The target is a bacterial CHRD domain-containing protein. Its binding site is a patch of β-strand surface, carrying histidines and nonpolar side chains, together with several neighbouring loops.

Target sequence: MVSAHEVRNFVAVLSGGEEVPAVDTHARGLAEFQLNQDGDELAFRLIVANIEDVVASHIHCGPEGVNGPVVAFLYPGPVVSPNGSLAQGTLTASDVIPRPDSPACPGGISTFDDLIAKMRSGGAYANVHTVINPGGEIRGQVR

The starting design is a 63-residue minibinder: KRKFELLSYEYFYNKIIKQWEIWFTYTLDGKKKYSEKSLPFYSEDDDGEKIFKKYIKYFKKNL

Predicted complex (target, then binder):
């Protein structure tokens, strides 16, 4: 068993059913994350299927079933209707969007380490926003 | 039929991330809840009250 503070690989499986409120869509997604050995770079890959007009994708602070604030971009635009790969890259401290303590983001996020802690604890989710569903079309808790 | 009551809300355009952000508190079947949403696609010049009201109408309808 790997303890939460040692986990370096994360997955979010995105679906409309995980949105709040749920979205009736055939769209699906998979976000994979890999923290480097030094703990300061988070590589990611985000793939999607059956989705049109993606506007943006983010990591949000929020427990399962709770809508919370954006804490990092995965895809900032432009609008695209991808066939598979939506985005890939590496997040560092400069990519973290600080957020105060709130019911959706207990303790807030100030640092890259805070973001990783949220990802390890089930306090973060991936989300993909579309023109038709600007609040989000598919969502998955980071595990 | 679920019972929704909006309690409080705020919205603003976040110039750093270039998105409208909203947050609101509400009750659903008597239980108090909290939500934050970031709404890409809209521009700073769009009417935040209209954006919020459109979203909350959608939110209520799809509960």
């Amino acid at each position: 068993m790997v303890s939460a503070h040692e986990v370096r690989n994360f997955v979010a499986v995105l679906s409309g059913g995980e949105e709040v409120p749920a979205v009736d869509t055939h769209a699906r997604g998979l976000a994979e994350f890999q923290l480097n050995q030094d703990g300061d770079e988070l590589a990611f890959r985000l793939i999607v299927a059956n989705i049109e007009d993606v506007v943006a994708s983010h990591i949000h602070c929020g427990p399962e079933g709770v809508n919370g604030p954006v804490v990092a971009f995965l895809y900032p635009g432009p609008v695209v209707s991808p066939n598979g790969s939506l985005a890939q890259g590496t997040l560092t401290a400069s990519d973290v969007i600080p957020r105060p303590d709130s019911p959706a983001c207990p303790g807030g996020i100030s640092t890259f380490d805070d973001l990783i802690a949220k990802m390890r604890s089930g306090g973060a989710y991936a989300n993909v926003h579309t023109v038709i569903n600007p609040g989000g079309e598919i969502r998955g808790q980071v595990r | 039929k679920r019972k929704f009551e909006l309690l409080s809300y705020e919205y603003f355009y976040n110039k750093i991330i270039k998105q409208w952000e909203i947050w609101f508190t509400y009750t659903l079947d008597g239980k108090k809840k909290y939500s934050e949403k970031s709404l890409p696609f809209y521009s700073e010049d769009d009417d935040g009250e209209k954006i919020f009201k459109k979203y909350i109408k959608y939110f209520k309808k799809n509960l």

All structures and binding outcomes described here are computed predictions, and none has been measured in an experiment. Each step mutates the parent sequence, meaning the best binder so far, and a mutation is carried forward only where stated.

## Step 1: I17K and Y58Q

According to the prediction, I17K and Y58Q make the binder far worse at holding the target. In the parent sequence, loop residue Ile17 rests against target Phe73 and Ile97, and helix residue Tyr58 against target Pro21. The variant cannot be placed reliably. Polar replacements plausibly suit these nonpolar surfaces poorly, but the two effects cannot be separated here.

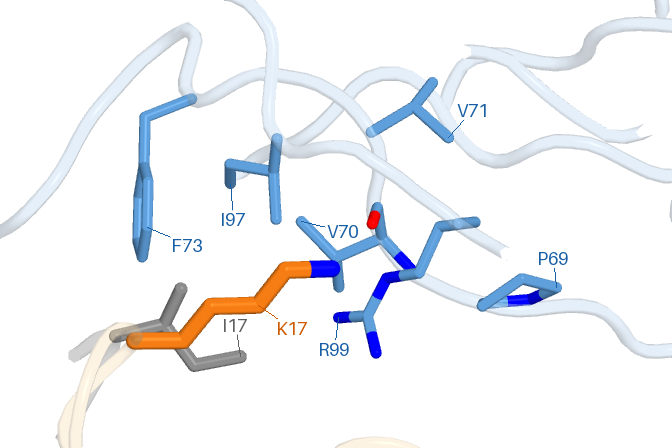
I17K is shown near target Val70, Phe73 and Ile97, with the old side chain gray, the new one orange and target residues blue. In every panel, a dashed line is a polar contact in that particular model; some don't hold up in repeat predictions, and the text doesn't count them.

## Step 2: Y34D

With Y34D, modelled binding drops sharply. Tyr34, on the binder's third strand, lies against target Pro103 and Ala104, whereas the aspartate variant finds no well-defined position. A short, charged side chain is probably a poor substitute for a ring on this nonpolar stretch of loop.

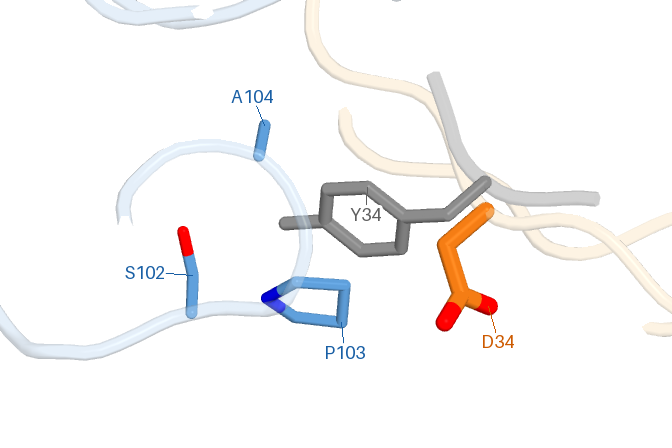
Y34D is shown beside target Ser102, Pro103 and Ala104.

## Step 3: E21K

The E21K mutation is predicted to be strongly affinity-reducing. Glu21, on the binder's second strand, forms a salt bridge with target Arg99, and with lysine there the complex becomes uncertain. The likely cause is that an attraction gives way to repulsion between positive charges.

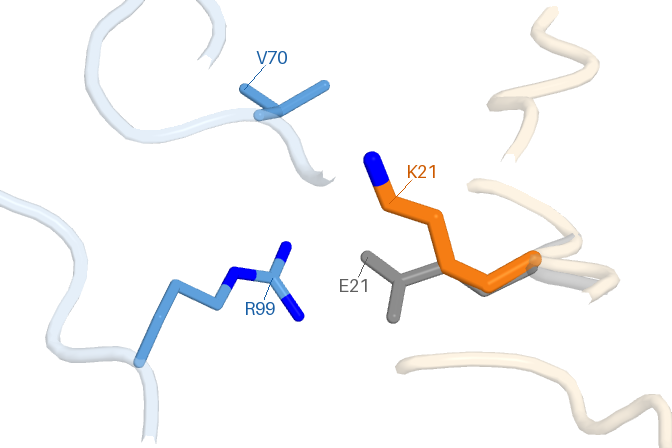
E21K is shown with target Val70 and Arg99.

## Step 4: K3D and Q19E

Carrying K3D and Q19E, the binder forms a much stronger predicted interaction than the parent sequence does, and both mutations are kept. Binder position 3, in a loop, has no persistent target contact before or after. On the second strand, Gln19 hydrogen-bonds to target His58 and lies against Phe73. Glu19 retains these contacts and also packs against His58, while binder Ile17 gains contact with target Val70. A carboxylate may be the better partner for the histidine, although this step alone does not isolate it.

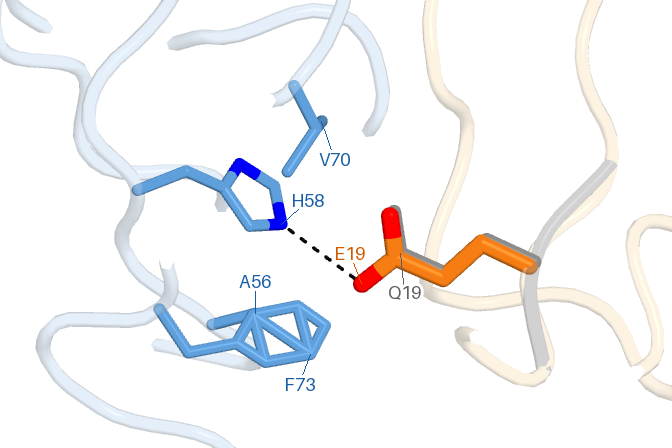
Q19E is shown among target Ala56, His58, Val70 and Phe73.

## Step 5: I17D and Y42A

In the model, I17D and Y42A appear to impair binding severely. Binder Ile17 sits against target Val70, Phe73 and Ile97, and loop residue Tyr42 against target Pro134; the variant has no dependable placement. A charge in the hydrophobic patch, the loss of the tyrosine ring, or both could be responsible.

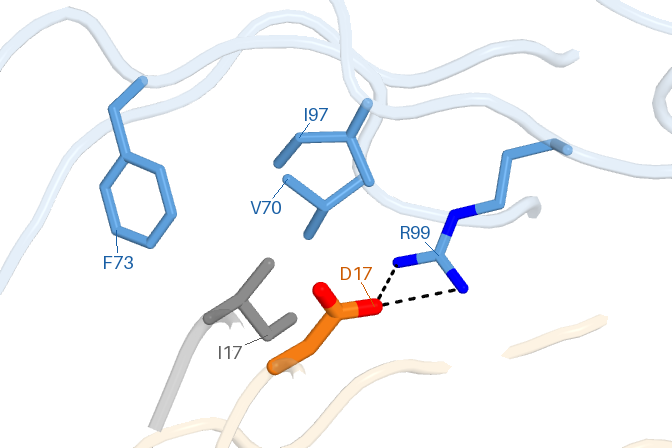
I17D is shown near target Val70, Phe73, Ile97 and Arg99.

## Step 6: F41G

F41G is expected to leave the binder holding the target more tightly, and it joins the parent sequence. Phe41, in a binder loop, contacts target Val55 and Val131, while glycine only grazes Val55. Reduced contact does not explain the gain, though glycine may let the loop adopt a less strained shape.

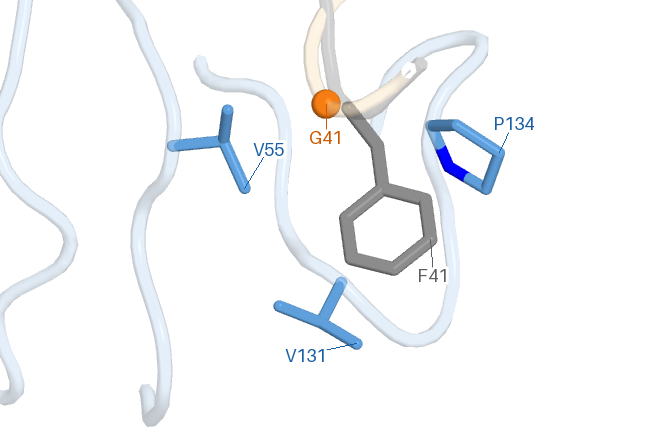
F41G is shown with target Val55, Val131 and Pro134.

## Step 7: E19Q and F59Y

According to the prediction, E19Q and F59Y make the binder worse at holding the target. Binder residue 19 still hydrogen-bonds to target His58 and touches Phe73, and helix residue 59 still meets target Pro21. The contacts therefore offer no explanation; the cost could lie in the lost charge or the added hydroxyl.

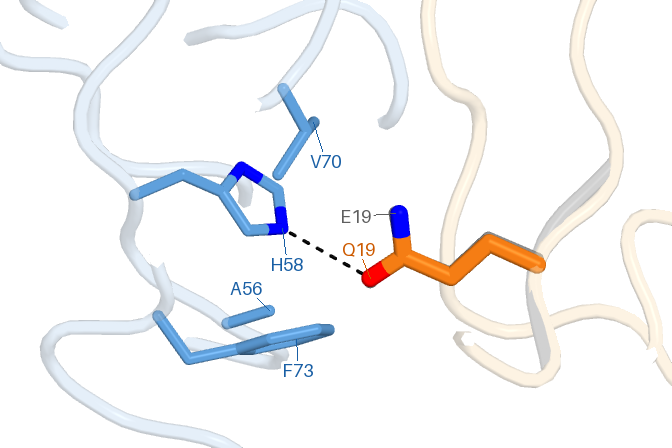
E19Q is shown near target His58 and Phe73.

## Step 8: S35T

On introducing S35T, computed binding falls. Ser35, on the binder's third strand, hydrogen-bonds to target Asn67. Threonine keeps that bond and adds packing against Asn67, but binder Lys37 stops packing against target Gly135. The extra methyl group may shift the local fit.

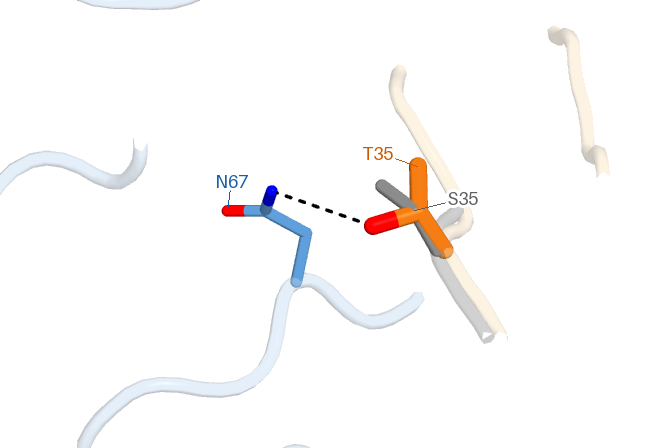
S35T is shown beside target Asn67.

## Step 9: E21P

The prediction classes E21P as strongly affinity-reducing. The glutamate that pairs with target Arg99 is removed, and no reliable complex emerges. Proline also lacks the backbone NH used in strand pairing, but loss of the salt bridge is an explanation that fits both this variant and E21K.

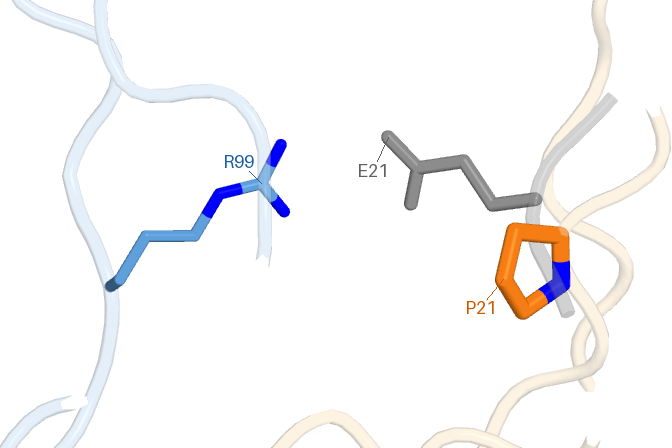
E21P is shown with target Arg99.

## Step 10: E19D

With E19D, the binder's modelled interaction is far weaker than that of the parent sequence. Binder Glu19 hydrogen-bonds to target His58 and lies against Phe73, whereas aspartate merely brushes His58. Aspartate has the same charge but is one methylene shorter, which suggests that reach matters.

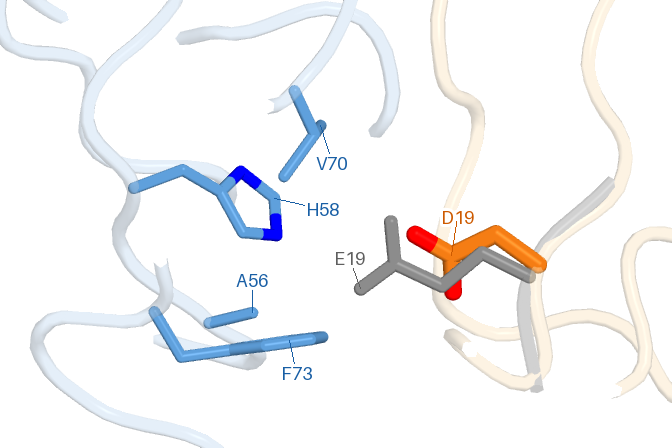
E19D is shown among target Ala56, His58, Val70 and Phe73.

## Step 11: D3K

D3K appears to have essentially no effect on predicted binding, so Asp3 stays. Neither residue makes lasting contact with the target. Because this reversal restores the original lysine at no evident cost, the gain in step 4 can reasonably be assigned to Q19E.

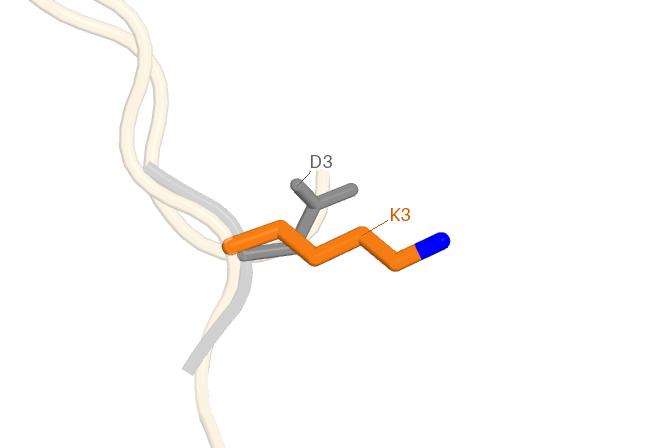
D3K is shown with no target residue near enough to draw.

## Step 12: E19V

E19V is expected to leave the binder holding the target much less tightly. Valine loses the glutamate's contacts with target His58 and Phe73, although binder Pro40 now touches His58. Taken together, the variants at binder position 19 suggest a need for a side chain that is both long and able to hydrogen-bond.

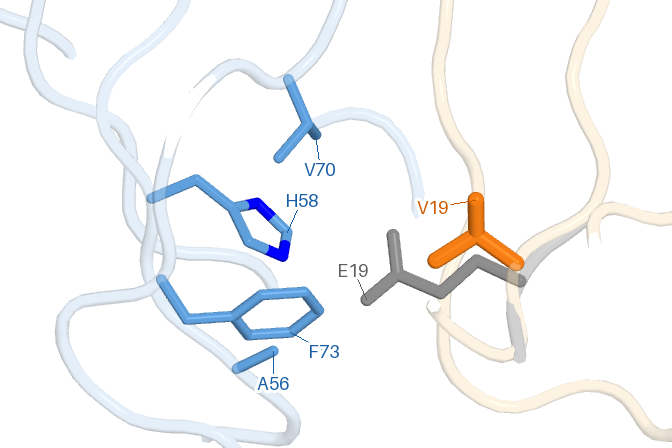
E19V is shown near target His58 and Phe73.

## Step 13: Y55N

By the model's account, Y55N makes the binder far worse at holding the target. Tyr55, in the binder's helix, only skims target Val20, Pro21, Asn67 and Gly135, yet the asparagine variant cannot be positioned with confidence. Such light contacts hardly explain the loss; the ring may instead support the binder's own fold.

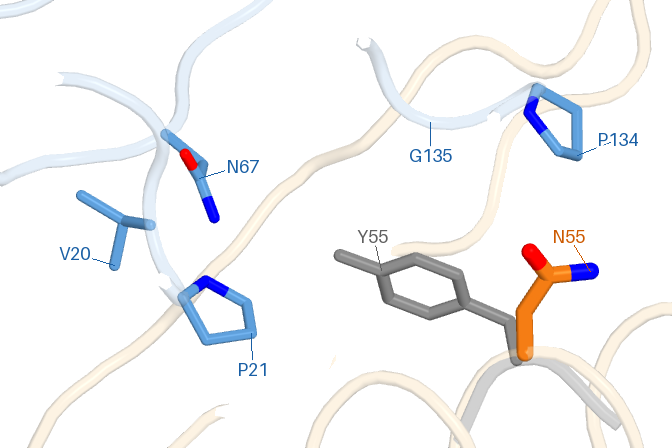
Y55N is shown with target Val20, Pro21, Asn67 and Gly135.

## Step 14: Y34M and Y58T

When Y34M and Y58T are combined, predicted binding drops steeply. Binder Tyr34 contacts target Pro103 and Ala104, and Tyr58 contacts target Pro21, but neither replacement engages the target consistently. Binder Tyr42 also loses contact with target Pro134. As with Y34D, the result fits a need for a ring at position 34, though Y58T may contribute.

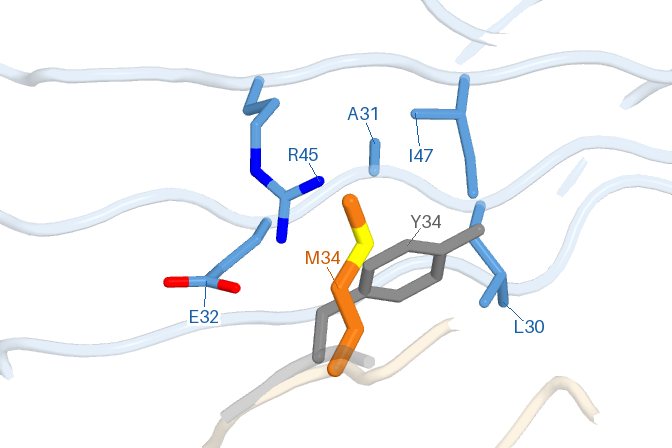
Y34M is shown with target Leu30, Ala31, Glu32, Arg45 and Ile47.

## Step 15: K37A

K37A is computed to be affinity-enhancing and is carried forward. Lys37, on the binder's third strand, forms a salt bridge with the target's own Glu19, lies against target Asn67 and Gly135, and hydrogen-bonds to the Gly135 backbone. Alanine maintains none of these contacts, so they do not explain the gain. Possibly, ordering the lysine and stripping away its water costs more than its interactions return.

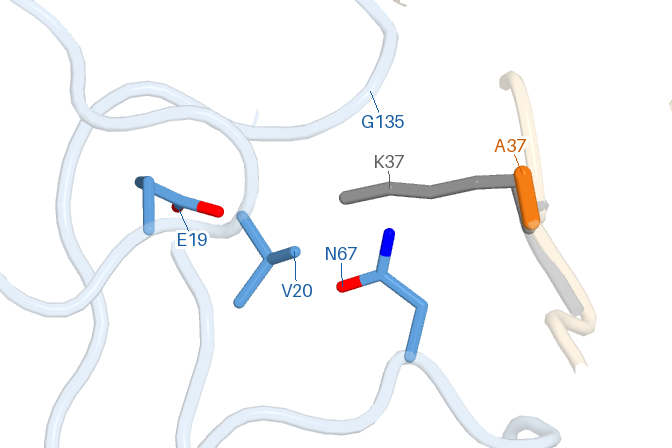
K37A is shown near target Glu19, Val20, Asn67 and Gly135.

## Step 16: Y58S

Carrying Y58S, the binder forms a predicted interaction that roughly matches that of the parent sequence, which retains Tyr58. Serine gives up the contact with target Pro21, so that contact seems dispensable. This points toward I17K and Y34M as the costly mutations in steps 1 and 14, although those steps use other replacements at position 58 and earlier parent sequences.

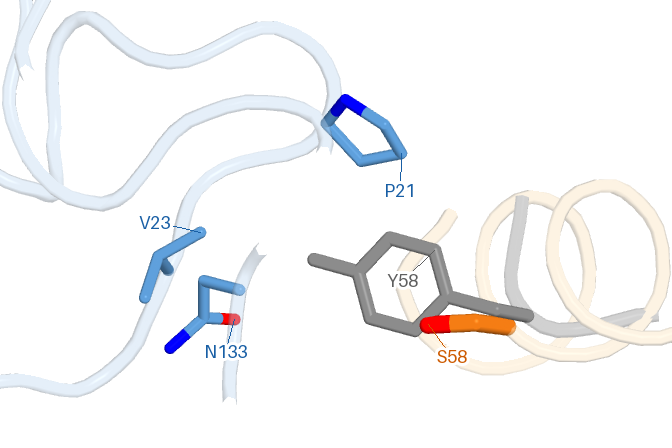
Y58S is shown with target Pro21, Val23 and Asn133.

## Step 17: F59M and L63I

F59M and L63I appear to leave modelled binding about the same, and neither is kept. Binder Phe59 touches target Val20 and Pro21, while methionine retains only Pro21. At the binder's C-terminus, leucine and isoleucine both meet that proline. This surface seems to accept different nonpolar shapes.

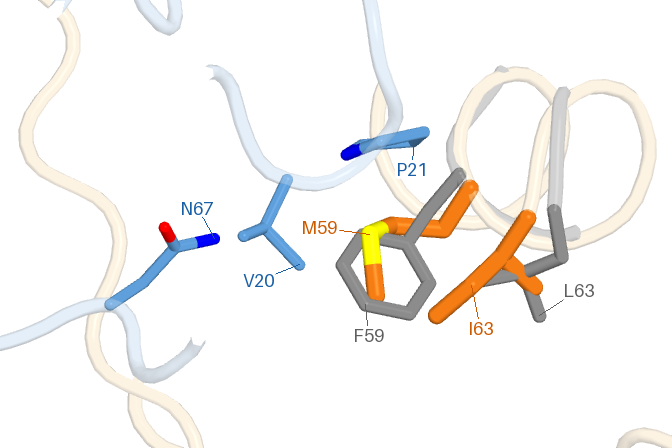
F59M and L63I are shown near target Val20, Pro21 and Asn67.

## The resulting design

The best design carries K3D, Q19E, F41G and K37A, and is predicted to bind far better than the starting design, with a confidently modelled interface.

Final sequence: KRDFELLSYEYFYNKIIKEWEIWFTYTLDGKKKYSEASLPGYSEDDDGEKIFKKYIKYFKKNL

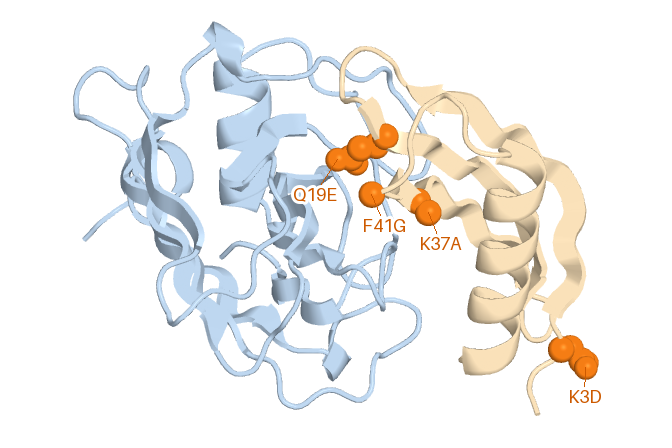
The final complex is shown with the target pale blue, the binder pale orange and side chains that differ from the start as orange spheres.

The predictions favor glutamates on the binder's second strand, with Glu19 reaching target His58 and Glu21 pairing with target Arg99. They also favor tyrosine at binder position 34 against target Pro103 and Ala104 and, on the evidence of paired mutations only, a hydrophobic residue at position 17 against target Val70, Phe73 and Ile97. Several untested binder residues also line the interface: Glu36 makes backbone hydrogen bonds with target Asn67 and Gly68, Leu39 meets target Pro134, and Pro40 rests against target Val55, Ala56 and His129.

Elsewhere in the binder, the predictions prefer small residues, namely serine at 35, alanine at 37 and glycine at 41, but favor keeping the large Tyr55. Positions 58, 59 and 63, around target Pro21, tolerate some variation. The changes to avoid are shortening residue 19, placing lysine or proline at 21, and exchanging the rings at 34 or 55 for short polar side chains.